# Redesigning a minibinder against a Burkholderiaceae HAD domain protein

The starting design is a 92-residue minibinder with three strands and three helices. Its target is a HAD domain-containing protein from Burkholderiaceae. Every structure here is predicted, and every binding outcome is calculated from those structures, not measured.

Target sequence: MSRIESLAGEVSGQYAALEPAGRRVSALAHPVAPTKRVTRPGGAPDGPEGRLPVLFLDYDNVLHPCDAFRTRYGIRPTDPRAGLFQFARVLEELLSPYPQLRIVLSTSWVEILGFTRARDRLPLPSLRDRVIGATYHSKHPAAHLWMQLSRGAQVRRCVARHGLQNWVAIDDRDDGFDGVEKHLVKCQPGIGLGDGAVQCRMTDRLADLCPACR

Starting design: MLIFGVKIQESKNKNRLRLIVESAGDDPLLQMNVSIQDIERNKDVFIEILKEILEELEEEERKYRDRLSEEQRRKYEENKELIKKLIKKLKK

The two are predicted to dock like this:
């Protein structure tokens, strides 16, 4: 048991923080592309929106080999030798065969910065242009509890809400993915997409998700 | 409205530390949700960050000293003391 975990148990925030008057996001137009239609019982997942291939993309320990945190001066990596998004070109190359594939941000950077700023931190237009939404929605009734959900719960709520049938998540967290482990490309903390084995698994998963583009 | 506080929250399902140090302004001075493993691997980085936060709290307190209520002044002292405790634990 680490001393830091012991400290976390000793200190808890007792503050009832009042949110500033919140900006309301249009609930019906939340930034997730998939279909507005419910998949019919017994119906094949052959509707065009339900078959849209979606990558749920985390940033930390995926696109760079560490966590990140926010200060007044911006978001900083926990490892000062790491470059934020240093593996963005790796992801760009992995996705390049699949121009139809879209990205939904599963990163807590959306909760920290808002959707637009979090999307715009991706350094490559080829990645930014794929982004259609996020798992975090500031206008959701329990948005302040989003950080308490497992990562899998955050992703699976989005999958269920939009009837997504062709999806993969890439993340260093595996909490909440019980029963859908095949949908997760698990990164090792401290390595991320720098791991050749992860790149291979991602290549294989994308080929299964996106049959040959013609 | 000015909201002050330090929150430390541990997830039951993983070894993560959520730490938020609020500011008199709109944006927090520090907002992190990082693995305990990453903190332990990078203790010197987190110590330096926490020292920067102490300086920022002192600067904020100086900036607003004539406008702080008794409760707000107490909160600044509590926040500084909490950050000092975190630094001390990280050094051990």
């Amino acid at each position: 048991m680490s001393r830091i975990e012991s400290l976390a148990g000793e200190v808890s925030g007792q503050y009832a923080a009042l949110e500033p008057a919140g900006r309301r996001v249009s609930a019906l137009a939340h930034p997730v592309a998939p279909t507005k239609r419910v998949t019919r019982p017994g119906g094949a997942p052959d509707g065009p929106e339900g078959r849209l291939p979606v990558l749920f993309l985390d940033y930390d320990n995926v696109l760079h080999p560490c966590d990140a945190f926010r200060t007044r001066y911006g978001i900083r990596p926990t490892d000062p030798r790491a470059g934020l998004f240093q593996f963005a070109r790796v992801l760009e190359e992995l996705l390049s065969p699949y121009p139809q594939l879209r990205i939904v941000l599963s990163t807590s950077w959306v909760e920290i910065l808002g959707f637009t700023r979090a999307r715009d931190r991706l350094p490559l237009p080829s990645l930014r242009d794929r982004v259609i939404g996020a798992t975090y929605h500031s206008k959701h009734p329990a948005a302040h509890l989003w950080m308490q959900l497992s990562r899998g719960a955050q992703v699976r709520r989005c999958v269920a809400r939009h009837g997504l049938q062709n999806w993969v998540a890439i993340d260093d967290r595996d909490d909440g993915f019980d029963g859908v482990e095949k949908h997760l490309v698990k990164c090792q903390p401290g390595i991320g997409l720098g791991d050749g084995a992860v790149q291979c698994r991602m290549t294989d998963r994308l080929a299964d998700l996106c049959p040959a583009c013609r | 409205m000015l909201i002050f506080g330090v929150k430390i929250q541990e997830s039951k399902n993983k070894n993560r530390l959520r730490l938020i140090v609020e500011s008199a302004g709109d944006d927090p001075l520090l907002q992190m949700n990082v693995s305990i493993q990453d903190i332990e691997r990078n203790k010197d980085v987190f110590i330096e960050i926490l020292k920067e936060i102490l300086e920022e709290l002192e600067e904020e307190e100086r900036k607003y000293r004539d406008r702080l209520s008794e409760e707000q002044r107490r909160k600044y002292e509590e926040n500084k003391e909490l950050i000092k405790k975190l630094i001390k634990k990280l050094k051990k």

The binder's third strand lies along a target strand, with a backbone hydrogen bond between binder Gln31 and target Arg70. Binder Leu30, Met32 and Ile49 gather around target Phe69, while binder Asp27, Glu52 and Glu56 form salt bridges with target Arg70, Arg76 and Arg72, respectively. The binder's first strand and its first and last helices meet the target's N-terminal helix at Ile4, Leu7, Ala8 and Val11.

Each mutant is built on the working design, the best so far, and compared with it. All changes are in the binder.

## 1. Positions 39, 41 and 42

Changing isoleucine 39 to leucine, arginine 41 to valine and asparagine 42 to aspartate makes the modelled interaction much weaker. No reliable complex emerges, so there are no new contacts to inspect. Binder Ile39 normally rests against target Ile4, Arg41 has no consistent partner, and Asn42 grazes target Thr78 and Asp79. An aspartate there could repel target Asp79, though the changes cannot be separated.

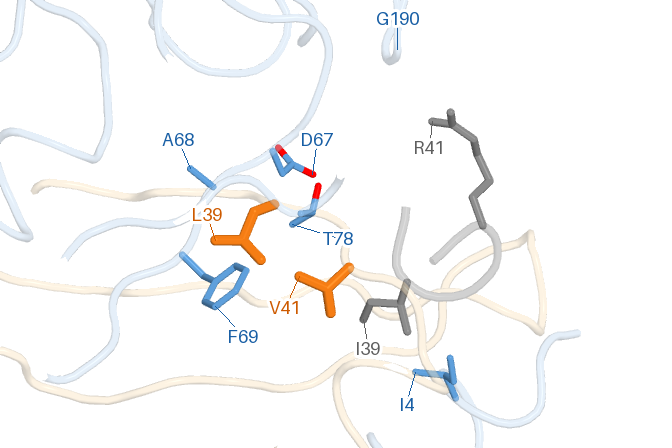
Isoleucine 39 to leucine and arginine 41 to valine, overlaid on the earlier pose near target Ile4, Asp67 and Thr78, with old side chains gray, new ones orange and target residues blue. Only one of the repeated predictions is pictured each time, with dashes for its possible hydrogen bonds; some don't hold up in repeat predictions, and the text doesn't count them.

## 2. Position 82

With leucine 82 to valine, predicted binding is essentially unchanged. Either side chain reaches from the binder's last helix to target Val11, and binder Glu40 picks up a contact with target Ile4. A smaller hydrophobic group seems sufficient, but the working design keeps leucine.

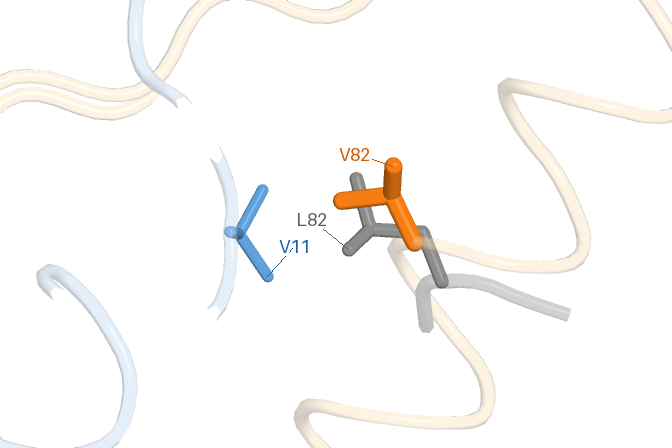
Leucine 82 to valine, beside target Val11.

## 3. Positions 42, 78 and 85

This mutant combines asparagine 42 to phenylalanine, glutamate 78 to tyrosine and lysine 85 to arginine, and predicted affinity increases. Where the asparagine only skimmed the surface, binder Phe42 lies against target Thr78, Asp79 and Pro80. Aromatic rings pack well against proline, making this a plausible source of the gain, though it is not tested alone.

Binder Tyr78 has no consistent partner, and Arg85 just reaches target Leu7. The binder resettles, gaining a hydrogen bond from Ser35 to target Asp67 and losing the contact between Ile36 and target Glu5. All three changes are carried forward.

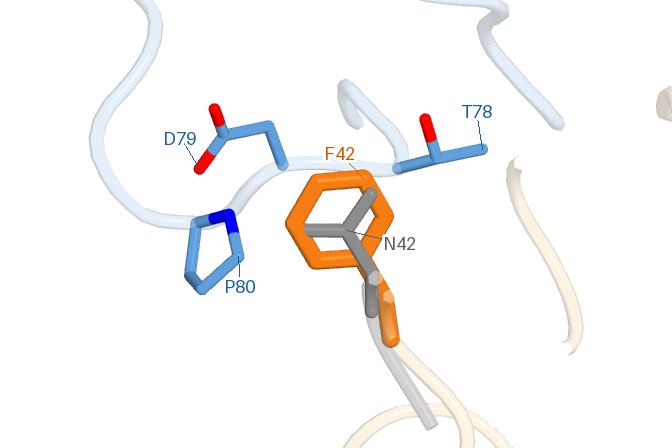
Asparagine 42 to phenylalanine, beside target Thr78, Asp79 and Pro80.

## 4. Positions 22, 36 and 56

The changes are glutamate 22 to tyrosine, isoleucine 36 to leucine and glutamate 56 to arginine. Their predicted effect is strongly negative, leaving no trustworthy binding geometry. Binder Glu22 lies at the fringe near target Tyr15, and Ile36 covers target Ile4. Binder Glu56 pairs with target Arg72, so reversing its charge may turn attraction into repulsion.

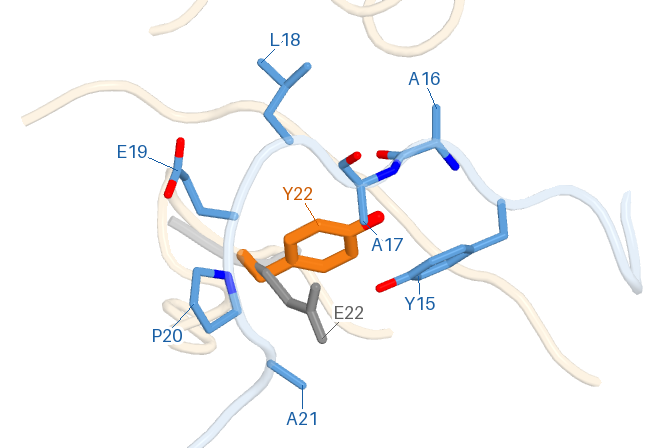
Glutamate 22 to tyrosine, overlaid on the earlier pose near target Tyr15 through Ala21.

## 5. Positions 14, 32 and 89

With lysine 14 to arginine, methionine 32 to arginine and lysine 89 to arginine, the binder is much less likely to bind, by the model. Its placement becomes uncertain. The original lysines only brush target Glu5 and Arg3, and their replacements preserve charge. Suspicion falls mainly on binder position 32, where a charged group replaces a hydrophobic partner of target Phe69.

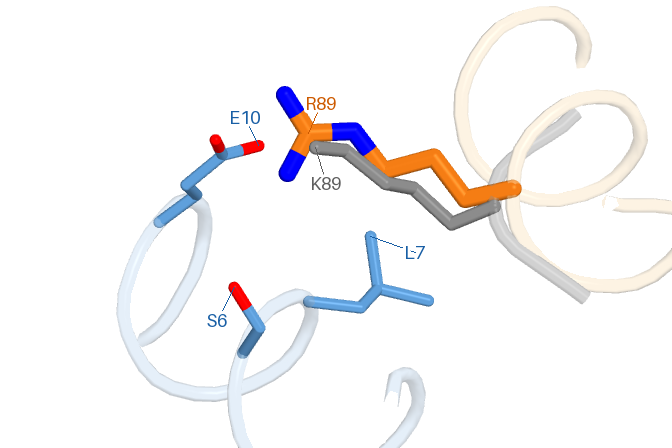
Lysine 89 to arginine, overlaid on the earlier pose near target Ser6, Leu7 and Glu10.

## 6. Positions 7, 41 and 75

Predicted binding after lysine 7 to tyrosine, arginine 41 to asparagine and lysine 75 to phenylalanine is reduced. The binder moves, and none of the new side chains finds a lasting partner. Binder Lys7 had rested against target Tyr15, Arg41 had grazed target Gly190, and Lys75 had no regular contact. Losing the contact with target Tyr15 may contribute.

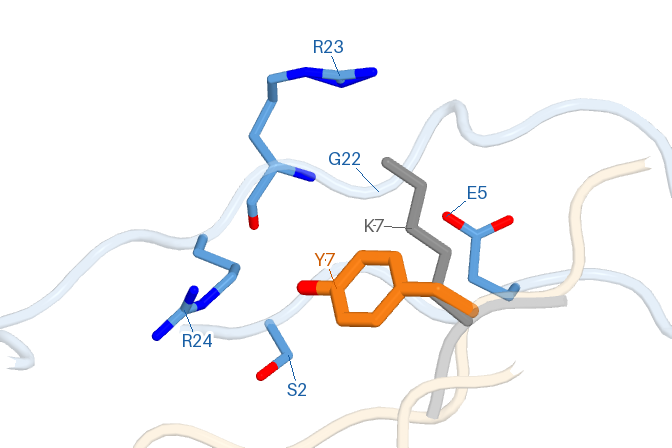
Lysine 7 to tyrosine, with the old binder overlaid on the new pose near target Ser2, Glu5 and Arg23.

## 7. Positions 27, 42 and 86

Aspartate 27 to histidine, phenylalanine 42 to aspartate and leucine 86 to isoleucine together lower predicted affinity sharply. The model cannot settle on a complex. The changes remove the acid paired with target Arg70, take away the ring over target Pro80 and reshape a side chain touching target Leu7. As in mutant 1, binder Asp42 could be repelled by target Asp79.

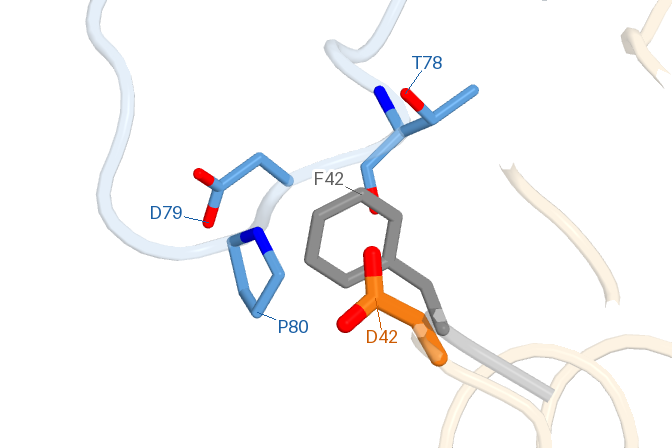
Phenylalanine 42 to aspartate, overlaid on the earlier pose near target Thr78, Asp79 and Pro80.

## 8. Positions 28, 38 and 85

This mutant carries proline 28 to serine, aspartate 38 to glutamate and arginine 85 to lysine. The modelled interaction gets far weaker, with no dependable arrangement of the chains. Binder Pro28 normally leans on target Arg70, and Arg85 grazes target Leu7. Binder Asp38 hydrogen-bonds to target Thr78 and the backbone of target Asp67, despite sharing the latter's charge. A longer acid might spoil that close fit, or losing proline might loosen the binder's loop.

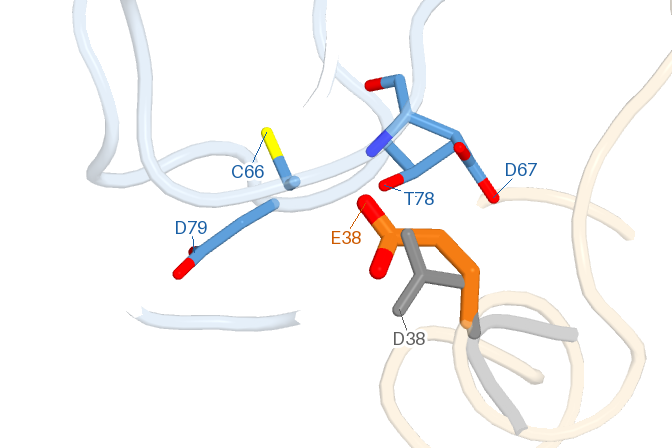
Aspartate 38 to glutamate, overlaid on the earlier pose near target Asp67, Thr78 and Asp79.

## 9. Position 10

Glutamate 10 to leucine improves predicted binding. On the binder's first strand, the glutamate touched target Ala8, whereas leucine covers both target Ala8 and Glu5. A neutral, hydrophobic group probably suits the alanine's methyl better and avoids placing an acid near another acid. Binder Arg85 also gains a salt bridge with target Glu10. Leucine joins the working design.

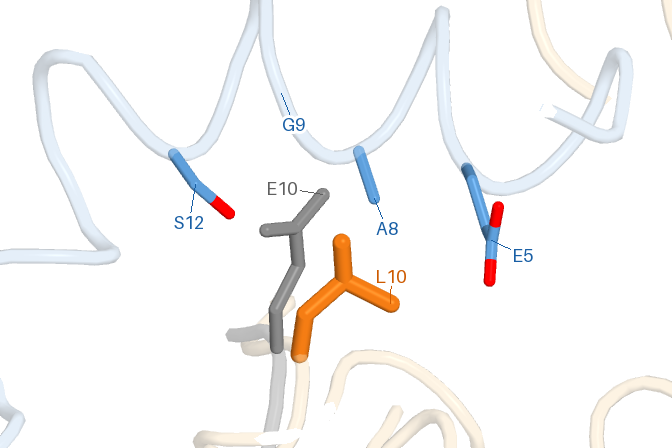
Glutamate 10 to leucine, beside target Glu5, Ala8, Gly9 and Ser12.

## 10. Positions 8, 33 and 75

With isoleucine 8 to methionine, asparagine 33 to isoleucine and lysine 75 to glutamine, the modelled interaction gets stronger. Binder Met8 keeps the contacts with target Ala8 and Val11 and adds target Leu7. Binder Ile33 meets target Ile112, where asparagine had only brushed target Met147. Position 75 stays clear of the interface. Better hydrophobic coverage is a reasonable explanation, though neither new contact is tested alone.

The binder also repositions. Its Leu10 and Lys12 gain backbone hydrogen bonds with target Gln148, and its Arg16 bonds to the backbone of target Met147. It gives up the salt bridges to target Asp67 and Arg70, and its Leu30 draws away from target Phe69. All three changes are kept.

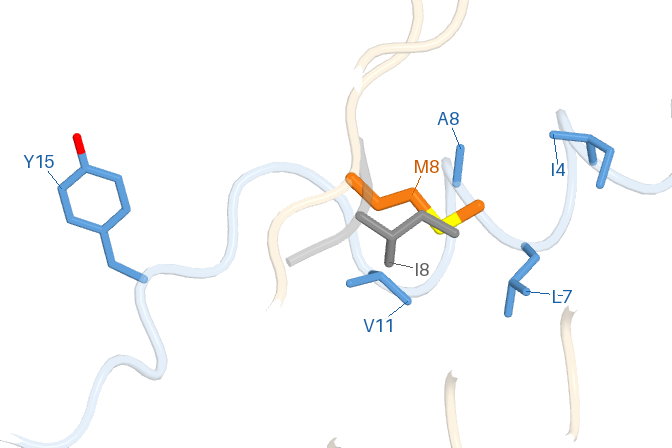
Isoleucine 8 to methionine, beside target Leu7, Ala8 and Val11.

## 11. Positions 4, 30 and 52

Next come phenylalanine 4 to histidine, leucine 30 to phenylalanine and glutamate 52 to aspartate. Predicted affinity decreases greatly, and the docking becomes unreliable. Binder Phe4 had rested on target Leu18, a contact that polar histidine may serve poorly. Binder Leu30 and Glu52 were only lightly engaged, near target Phe69 and Arg76 respectively, so the contacts do little to explain a loss this large.

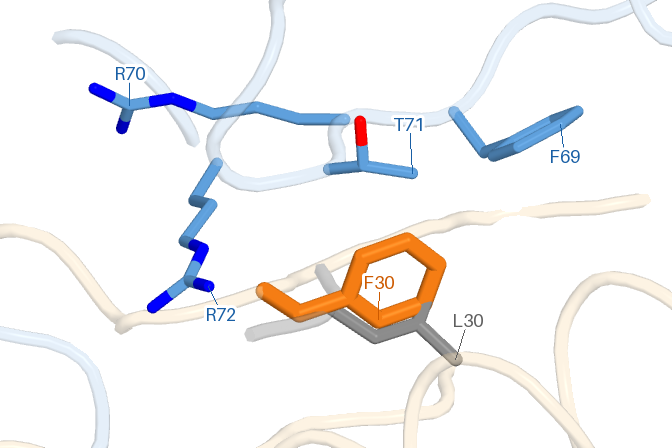
Leucine 30 to phenylalanine, overlaid on the earlier pose near target Phe69 through Arg72.

## 12. Positions 7, 16 and 35

For lysine 7 to histidine, arginine 16 to valine and serine 35 to alanine, the predicted effect is strongly negative. No credible complex forms. Valine cannot reproduce binder Arg16's hydrogen bond to the backbone of target Met147, and alanine lacks the hydroxyl that binder Ser35 offers target Asp67. As in mutant 6, the lysine against target Tyr15 is also gone. Any of these may matter.

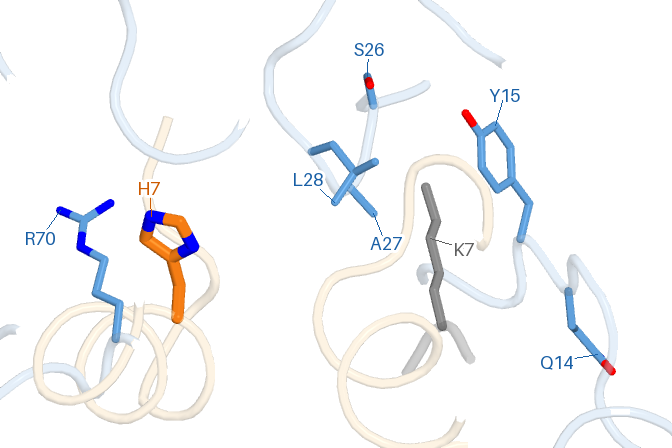
Lysine 7 to histidine, overlaid on the earlier pose near target Gln14 and Tyr15.

## 13. Positions 8, 16 and 85

Changing methionine 8 to tryptophan, arginine 16 to tryptophan and arginine 85 to histidine greatly reduces predicted binding. Binder Trp8 retains target Ala8 but loses target Leu7 and Val11, suggesting that the rigid ring fits less well than flexible methionine. Binder Trp16 lies against target Met147 and Arg173 without the old hydrogen bond. Binder His85 loses the salt bridge to target Glu10 and scarcely reaches target Leu7. The binder shifts, and its backbone bonds to target Gln148 disappear.

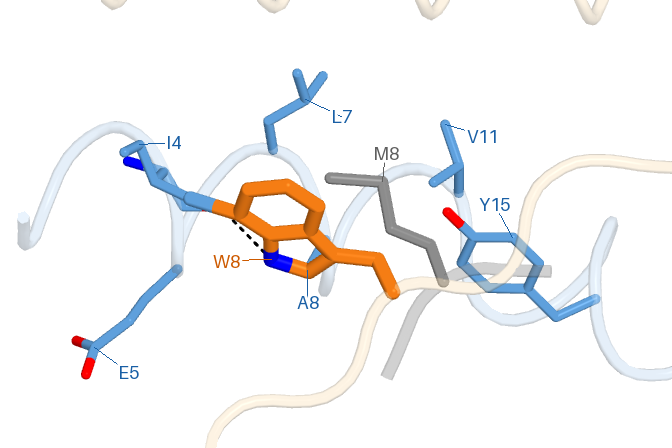
Methionine 8 to tryptophan, beside target Leu7, Ala8 and Val11.

## 14. Positions 10, 39 and 49

With leucine 10 to tryptophan, isoleucine 39 to leucine and isoleucine 49 to alanine, the binder is far less likely to bind, by the model. Yet several contacts appear as it moves. Binder Trp10 adds target Ile4 and a hydrogen bond to the backbone of target Glu5, Leu39 sits closer to target Ile4, and Asp27 regains target Arg70.

Binder Ala49, however, hardly reaches target Phe69. Shrinking this side chain may leave a gap there or weaken the binder's own core. Binder Leu39 also featured in mutant 1, so it remains a suspect.

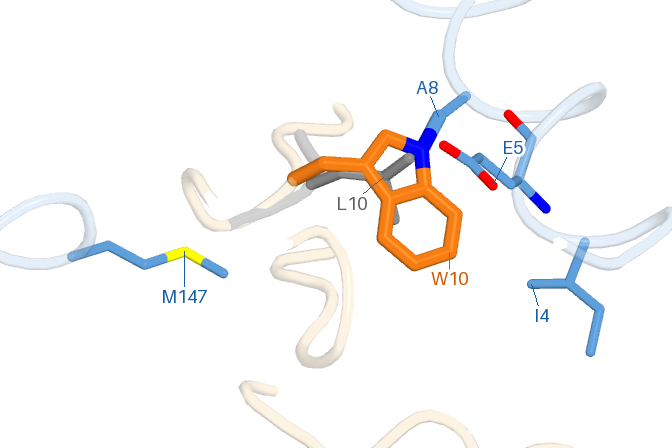
Leucine 10 to tryptophan, beside target Ile4, Glu5, Ala8 and Met147.

## 15. Positions 31, 37 and 92

The mutant with glutamine 31 to tyrosine, glutamine 37 to serine and lysine 92 to serine is more likely to bind, by the model. Binder Tyr31 preserves the backbone pairing with target Arg70. It trades glutamine's additional hydrogen bond to that residue for one to target Glu111, while lying against target Arg70, Glu111 and Ile112. A ring tipped with a hydroxyl plausibly suits this mixed surface.

Binder Ser37 has no regular partner, and Ser92 withdraws from target Arg3, perhaps easing repulsion. Binder Asp27 and Pro28 engage target Arg70 and Leu30 returns to target Phe69, although Arg16 loses its bond to target Met147. The changes enter the working design together, with their separate contributions unknown.

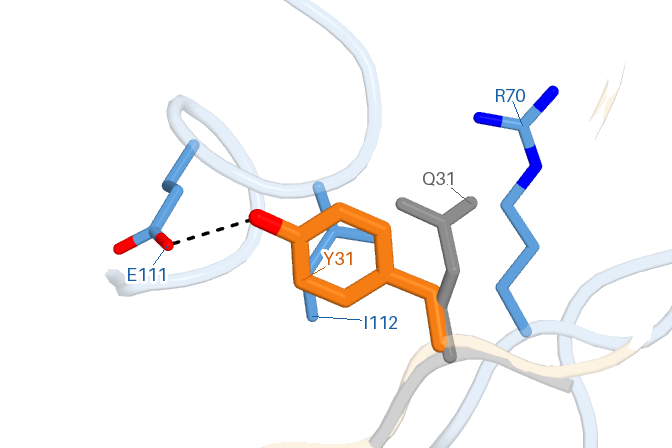
Glutamine 31 to tyrosine, beside target Arg70, Glu111 and Ile112.

## 16. Positions 38, 56 and 82

Aspartate 38 to serine, glutamate 56 to tyrosine and leucine 82 to isoleucine leave predicted affinity about level. Binder Ser38 hydrogen-bonds to target Asp67 without charge repulsion but loses target Thr78. Binder Tyr56 stays against target Arg72 without the salt bridge, and Ile82 still meets target Val11. Elsewhere, binder Leu29 gains a backbone bond with target Arg72, while Arg85 leaves target Leu7. Gains and losses may cancel, and the working design stays as it is.

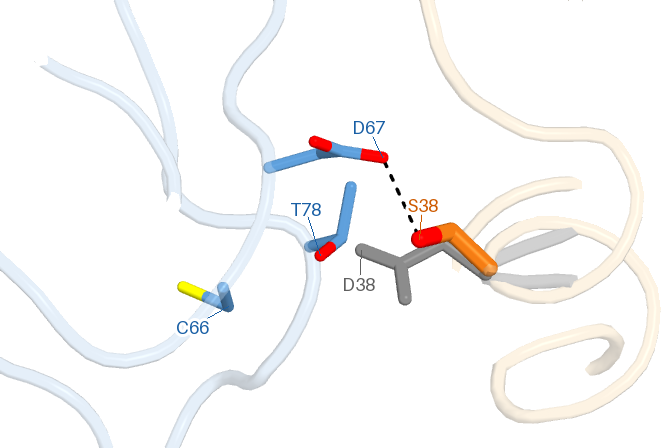
Aspartate 38 to serine, beside target Cys66, Asp67 and Thr78.

## The final design

The best design is mutant 15, which accumulates the changes from mutants 3, 9, 10 and 15. Its interface is confidently modelled, and its predicted binding is much stronger than the starting design's. Binder Tyr78, initially without a partner, now hydrogen-bonds to target Gln14.

Final sequence: MLIFGVKMQLSKNKNRLRLIVESAGDDPLLYMIVSISDIERFKDVFIEILKEILEELEEEERKYRDRLSEEQRRQYEYNKELIKRLIKKLKS

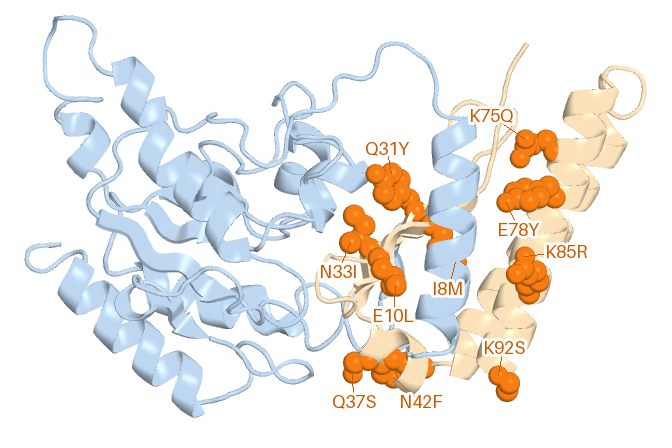
The final complex, with the target pale blue, the binder pale orange and side chains that differ from the start as orange spheres.

## What this target wants

The predictions favor hydrophobic coverage of the target's N-terminal helix, supplied by binder Met8, Leu10, Leu82, Leu86 and Leu90. Leucine at binder position 10 is the only gain shown by a single change, while position 82 also accepts valine or isoleucine.

They also favor backbone pairing at target Arg70, with binder Leu30, Met32, Phe46 and Ile49 surrounding target Phe69. Aromatic rings appear to suit binder position 31, beside target Glu111 and Ile112, and position 42, over target Pro80. Binder Ile33 adds hydrophobic contact with target Ile112.

Among polar contacts, the favored design has binder Ser35 and Asp38 hydrogen-bonding to target Asp67, and binder Arg18 and Arg85 pairing with target Glu111 and Glu10. Binder acids at 27, 52 and 56 face target arginines, though the salt bridge at 56 appears replaceable.

The predictions argue against aspartate at binder position 42, arginine at 32 or 56, glutamate at 38, alanine at 49, leucine at 39, tryptophan at 8 or 10, and replacing Lys7 or Arg16. Each was tried only alongside other changes, so these cautions remain provisional.